A binder for a surface of helices and strands has to cover greasy side chains while satisfying the charges and backbone groups beside them, since any polar group it buries gives up its bonds to water. The surface in this case belonged to a TusA family sulfurtransferase from Nitrobacteraceae, and the binder was a nanobody. Every structure and binding outcome here came from computation, with nothing measured.

Target sequence: MPVTKLDLTGLKCPLPALMTRKAMKALSVGDRLEVHCTDPLAVIDIPALIQQSGDQIEASERSGDVIVFFIEKRNAAIANRD

Starting nanobody: QVQLQESGGGLVQPGGSLTLSCAASGYTSNIDYMGWFRQAPGKENEGVAAIKVSNGSTTYADSVKGRFTISRDNAKDTVYLRMNSLKPEDTAIYYCASLRFGKGGRNLNIYWGQGTQVTVSS

Computed backbone of the complex, before any changes:
């Protein structure tokens, strides 16, 4: 299964959430996104936006200051939203 | 598990102030992050402020920087959001969130409460 990797380390709000949302819109159901971030606000933001969209965080990792979210695209209807 | 109870919302006029609080109860050991996000009607969720529990570092959305302050009372597992210079654009439901990683970063545990309404209107 293809996995898109999105390196957002060093970026601050609102960029990590905006870029994650944009990347998720480009995915099809079953595709996966791997998001790397360091901004503490993104750690709150990204899970909230994924839950609102109905997609799924399958796993997360913490390595030093980097938090990684492994996200599965689950709802094709979300891809049609503006 | 973890229950979060927000309070302190209400109706204020532009330029006013409110302090939101969020009390965490239940299994609260080893929380890694606490913070706030908000949702205005018809808009996407917007992160507002976060605090990293291990070292106290804080981060704010640019839209609230200089006006809002997040703080945490470690002894009471409570986080606060002091909001000054409120604008109509701050009108939203404000949600408190907590996040804890298990060992190895697996089993991500994310909790948030029911929200508290903040309305800024003249």
């Amino acid at each position: 299964m293809p996995v898109t990797k999105l390196d957002l380390t060093g970026l601050k709000c609102p960029l990590p959430a905006l870029m994650t949302r944009k990347a998720m819109k480009a995915l099809s159901v079953g595709d996966r996104l791997e998001v790397h971030c360091t901004d503490p606000l993104a750690v709150i933001d990204i899970p909230a936006l994924i839950q609102q969209s109905g997609d799924q965080i399958e796993a997360s990792e913490r390595s030093g200051d980097v938090i990684v979210f492994f996200i599965e695209k689950r709802n094709a209807a979300i891809a049609n939203r503006d | 598990q973890v229950q979060l109870q927000e309070s302190g919302g209400g109706l204020v006029q532009p330029g006013g102030s409110l302090t939101l609080s969020c009390a965490a109860s239940g299994y609260t050991s080893n929380i890694d992050y606490m913070g706030w996000f908000r949702q205005a009607p018809g808009k996407e969720n917007e992160g507002v402020a976060a605090i990293k529990v291990s070292n106290g570092s804080t981060t704010y959305a640019d839209s609230v920087k200089g006006r809002f302050t997040i703080s945490r009372d470690n002894a009471k597992d409570t986080v606060y959001l002091r909001m000054n210079s409120l604008k109509p654009e701050d009108t939203a439901i404000y949600y408190c969130a907590s996040l804890r990683f298990g060992k190895g970063g697996r089993n991500l545990n994310i909790y948030w409460g029911q929200g508290t309404q903040v309305t800024v209107s003249s």

Numbering runs sequentially along each chain, without an antibody scheme. In the starting model, the nanobody's framework and loops covered a helical patch including target P40, V43, I44, P47 and A48, while CDR3 reached toward strand residues around target S60. Each design was compared with the baseline, the best sequence so far, and all substitutions were in the binder.

Binding was evaluated for Y33I with M34V in CDR1, which together were predicted neither to help nor to hurt. The tyrosine had packed on target P40 and V43, whereas isoleucine covered V43 and I44, apparently an even trade of nonpolar contacts. Position 34 only grazed target I44 either way. The baseline stood.

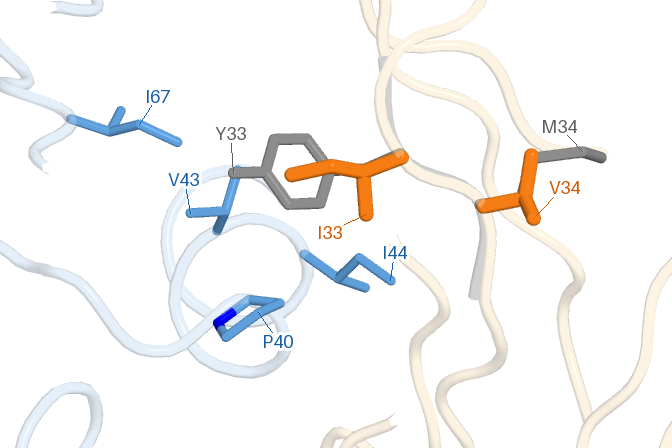
Y33I and M34V near target P40, V43 and I44, with old side chains gray, new ones orange and target residues blue. These views use one predicted model apiece and draw its polar contacts as dashes; the text follows the consensus of the predictions, so the two can differ.

Were the binder to take on I110F in CDR3, the predicted result would be a large improvement in binding. Isoleucine had reached only target P47, but phenylalanine spanned I44, P47 and A48. Burying more of this nonpolar patch probably outweighed the contacts lost as the pose shifted, including binder D32's salt bridge to target R62. This design became the baseline.

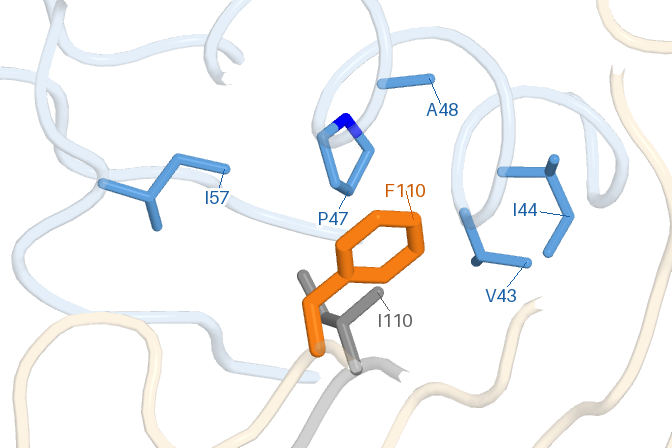
I110F beside target I44, P47 and A48.

The computed effect of G35R in CDR1 on affinity was strongly detrimental. Glycine had sat at the edge of target I44, and with arginine no reliable pose emerged. A long, charged side chain probably had no room there, and it was not kept.

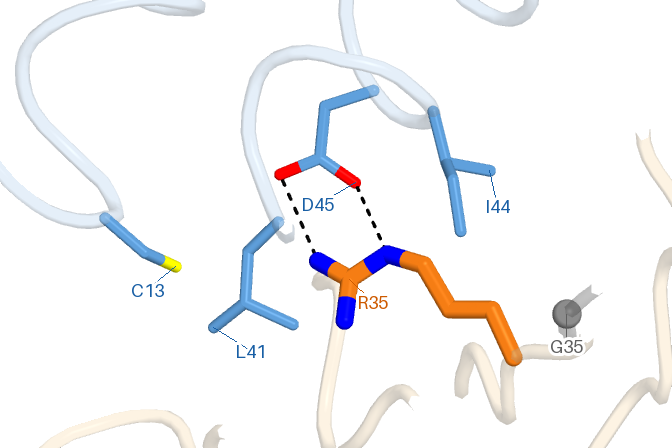
G35R with target L41, I44 and D45.

If you made L99V in CDR3, predicted binding stayed put, as did the baseline. Both side chains packed on target V43, so the shorter one apparently sufficed for that contact.

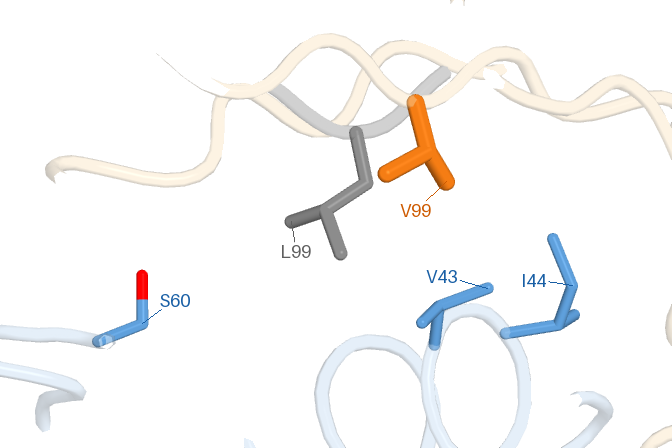
L99V near target V43, I44 and S60.

The design combining G102T and F110I in CDR3 was predicted to bind far more weakly than the baseline. Threonine made no lasting contact where glycine had brushed target S60, and isoleucine gave up target I44 and A48. Undoing the earlier gain at 110 could explain the loss, leaving the threonine's role unknown.

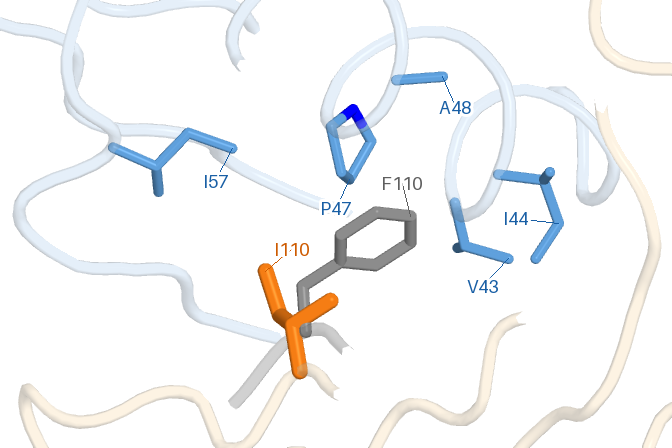
F110I beside target I44, P47 and A48.

Binding was evaluated for R106I with F110I, both in CDR3, which hurt it greatly in the prediction. Removing the arginine relieved a like-charge approach to target R74, but position 110 again held only target P47, and the pose shifted. Any benefit at 106 could not be separated out, and neither substitution was kept.

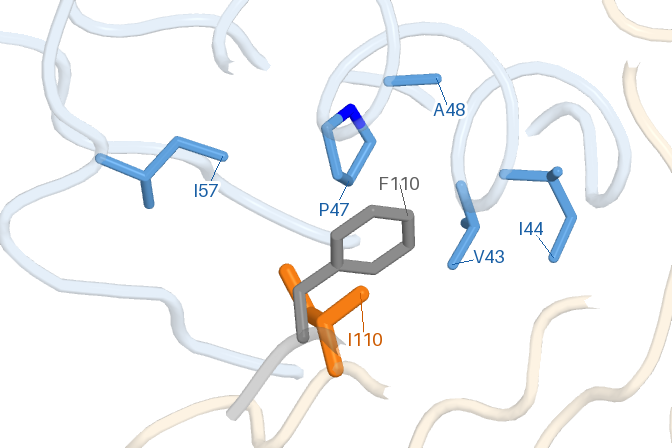
F110I with target V43, I44, P47 and A48.

Were the binder to take on K52E in CDR2 and G104R in CDR3, binding would be expected to improve. Lysine had sat near the like charge of target R62, and glutamate turned that into a salt bridge. Where glycine had skimmed target E58, arginine packed on Q56 and E58 and formed a backbone-to-backbone hydrogen bond with E58. Either could have helped, and both entered the baseline.

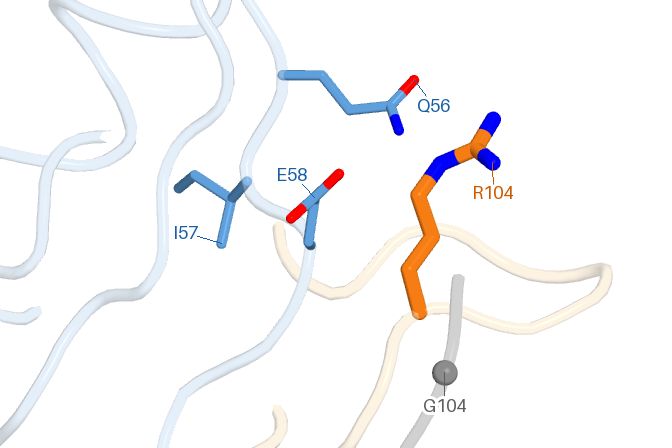
G104R near target Q56, I57 and E58, with the old binder laid onto the new pose.

For N109R in CDR3, the predicted effect on affinity was severely detrimental. Asparagine had lightly touched target S60, and arginine found no stable partner. Binder G102 also lost its backbone hydrogen bond to target S60, suggesting that the bulky cation disturbed the loop's fit against the strand. It was dropped.

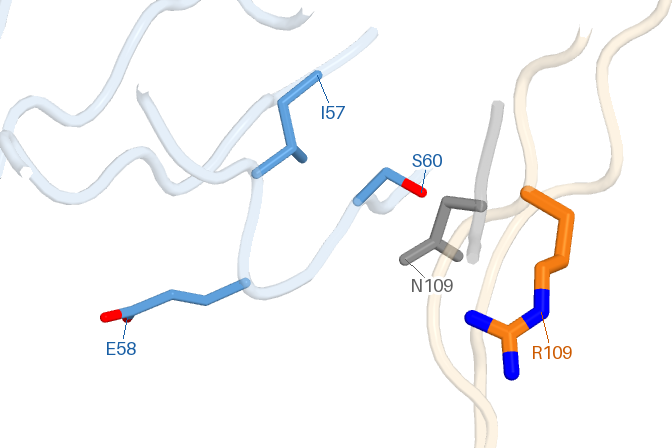
N109R near target I57, E58 and S60.

If you made L99R, modelled binding went down sharply. Arginine kept the packing on target V43 and added a hydrogen bond to S60, but the pose shifted and binder F101 came away from target S60, E61 and R62. The new bond apparently could not pay for that disruption, so leucine stayed.

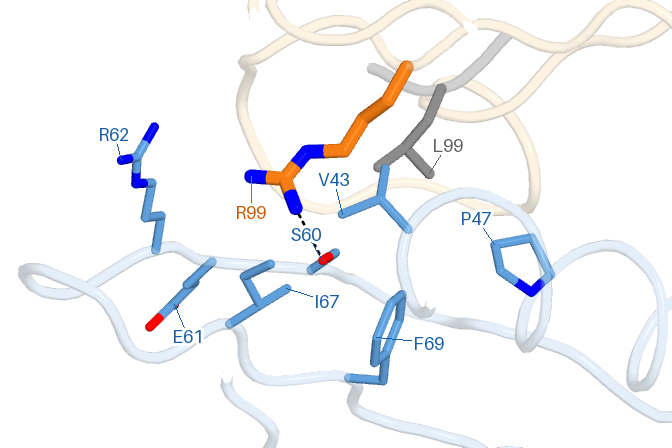
L99R among target V43, S60, E61 and R62.

With G35I, the binder was computed to bind much more weakly than the baseline. Isoleucine packed on target V43 and I44, more than glycine had done, yet binder F37 and F110 both lost hold of target I44. As with arginine, added bulk here seemed to crowd the interface, and glycine was retained.

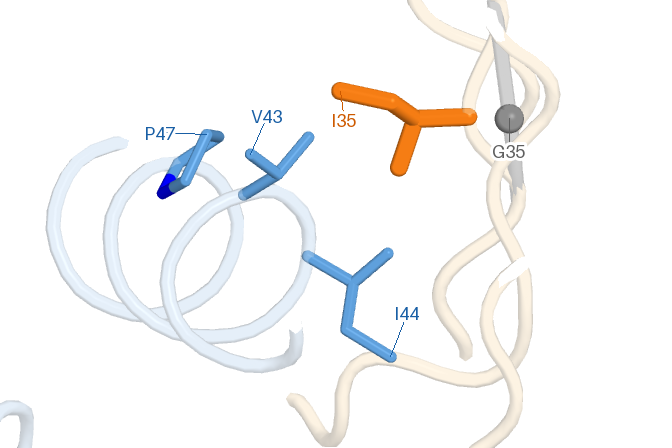
G35I near target V43, I44 and P47, with the old binder laid onto the new pose.

Binding was evaluated for L99Y, which was predicted to leave it about the same. Tyrosine extended the packing from target V43 to P47, S60 and F69, and hydrogen-bonded to S60. Meanwhile binder R104 lost its packing and binder F110 lost a backbone hydrogen bond to target Q51, perhaps cancelling the gain. The baseline was unchanged.

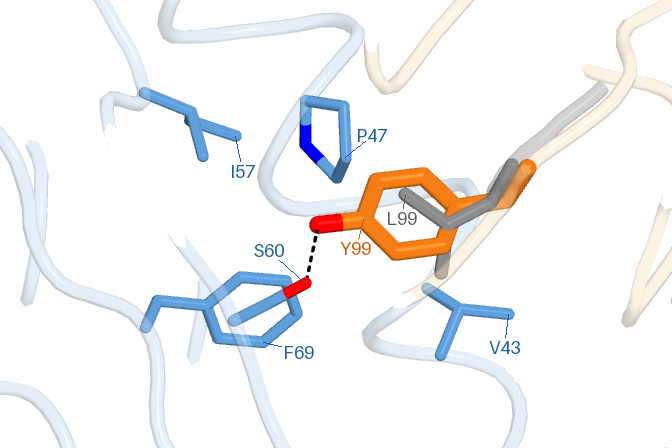
L99Y among target V43, P47, S60 and F69.

Were the binder to take on F110M, the expected result would be a large loss of binding. Methionine kept target I44, P47 and A48 and the backbone bond to Q51, losing only the packing on Q51. So small a difference hardly explained the outcome, though a flat, rigid ring may fit here better than a flexible chain. Phenylalanine stayed.

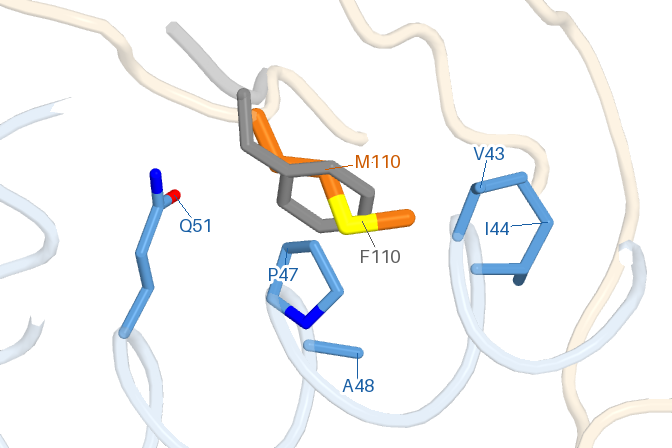
F110M beside target I44, P47, A48 and Q51.

The modelled effect of R100Y in CDR3 on affinity was detrimental, and it was not kept. Both residues made only glancing contact with target S60, so the contacts offered no explanation.

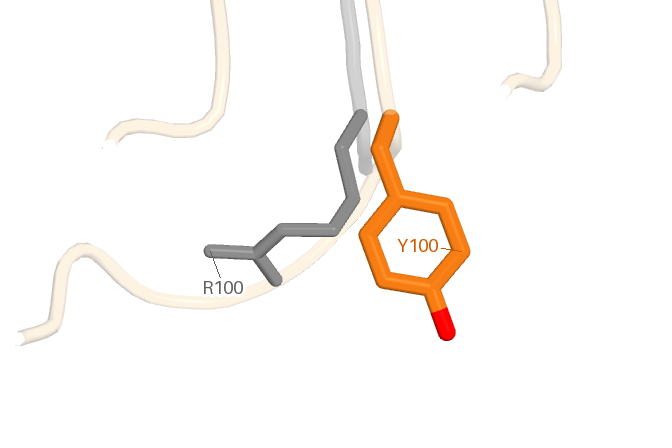
R100Y, with no target residue close enough to be drawn.

If you made R104K and F110V together, predicted binding fell steeply. Lysine preserved the charge but lost the packing on target Q56 and E58 and the backbone bond to E58. Valine, branched near the backbone like isoleucine, reached only target P47. Either loss could have contributed, and both substitutions were discarded.

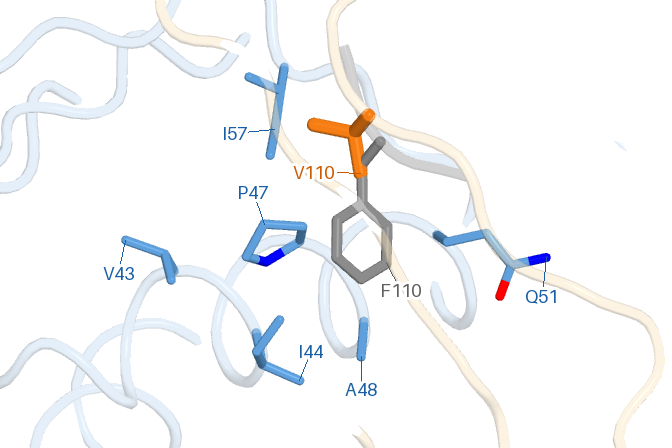
F110V with target I44, P47, A48 and Q51.

The design carrying L99H was predicted to bind more strongly than the baseline, and replaced it. Histidine kept leucine's packing on target V43 and added hydrogen bonds to S60 and the V43 backbone. Arginine and tyrosine had also bonded to target S60, so the likelier advantage was the backbone bond, made by a ring compact enough to leave its neighbours largely in place.

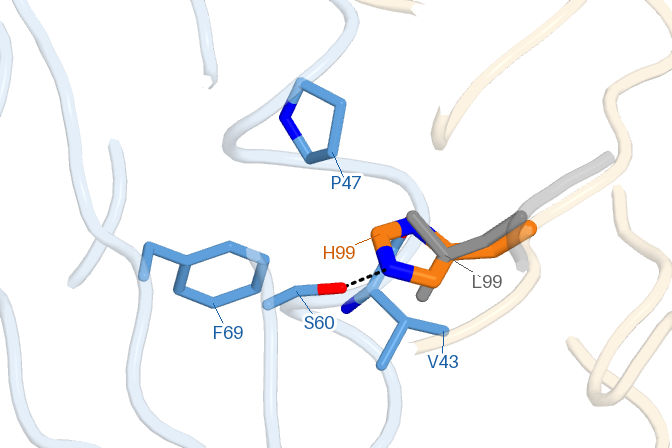
L99H among target V43, P47, S60 and F69.

Binding was evaluated for F101H in CDR3, which was predicted to hurt it. Phenylalanine had packed on target V43, S60, E61 and R62, while the smaller, more polar histidine just brushed S60. Binder H99 and R104 also lost hydrogen bonds to the target backbone, suggesting that the phenyl ring braced the loop. It was retained.

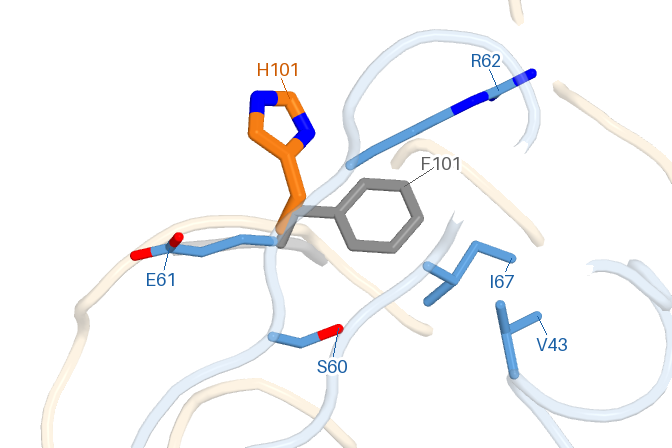
F101H near target V43, S60, E61 and R62.

Were the binder to take on N107D in CDR3, no change in binding would be expected. Asparagine had packed on target Q51 and Q56 and hydrogen-bonded to the backbone of D55 and I57, whereas aspartate held no consistent contact. The contacts did not explain why this cost so little. The baseline stood.

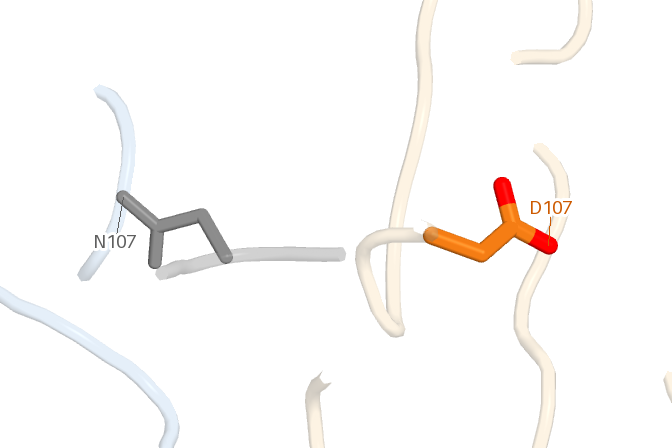
N107D, with the old binder laid onto the new pose and no target residue near enough to draw.

For T59E in CDR2 with R106L in CDR3, no effect on affinity was predicted. Glutamate kept threonine's packing on target P40, lost L41 and approached the like charge of D39. Leucine gave up arginine's faint contact with target Q56 and I57. The pair may have masked opposing effects, and neither was adopted.

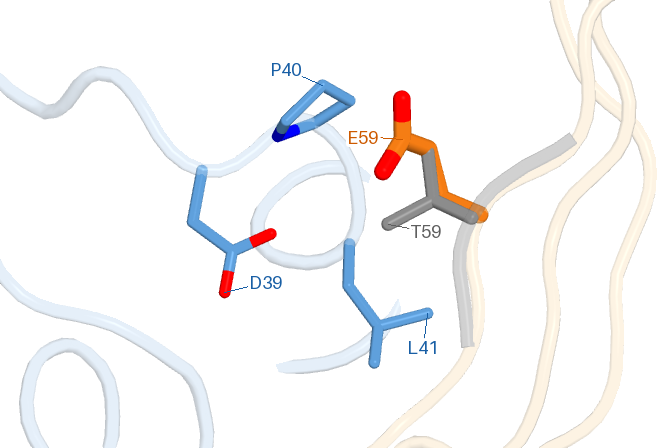
T59E beside target D39, P40 and L41.

If you made N109Q, computed binding held level, and the baseline remained. Asparagine by then hydrogen-bonded to target S60, and glutamine lost that bond, which was evidently dispensable. The earlier trouble with arginine thus more likely came from its size or charge.

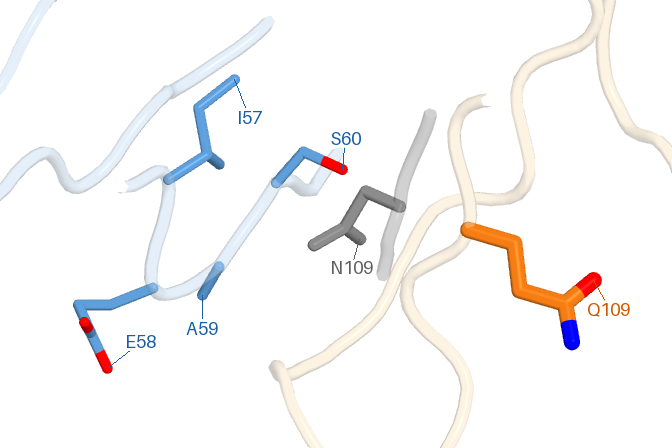
N109Q near target I57, E58, A59 and S60.

The best design overall carried K52E, L99H, G104R and I110F. It was predicted to bind far better than the start, with a confidently modelled interface.

Final nanobody: QVQLQESGGGLVQPGGSLTLSCAASGYTSNIDYMGWFRQAPGKENEGVAAIEVSNGSTTYADSVKGRFTISRDNAKDTVYLRMNSLKPEDTAIYYCASHRFGKRGRNLNFYWGQGTQVTVSS

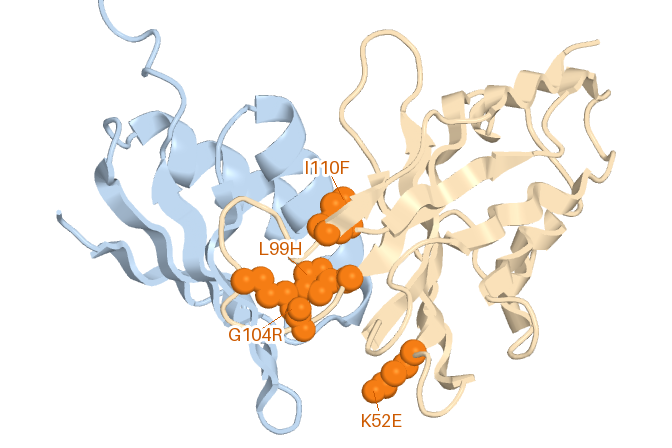
The final complex, with the target pale blue, the binder pale orange and side chains that differ from the start as orange spheres.

For this target, the predictions favored two aromatic anchors in the binder: phenylalanine at 110 over target I44, P47 and A48, and phenylalanine at 101 between target V43 and the strand from S60 to R62. At binder 99 they favored histidine, a compact ring able to pack on target V43 and bond to its backbone. Binder glutamate 52 facing target R62 and binder arginine 104 along target Q56 and E58 were favored as a pair. Binder 35 did best as glycine and 100 as arginine. The substitutions to avoid were bulk at 35, arginine at 99 or 109, histidine at 101 and the aliphatic side chains tried at 110. Added contacts did not improve predicted binding when they came at the expense of those the anchors already made.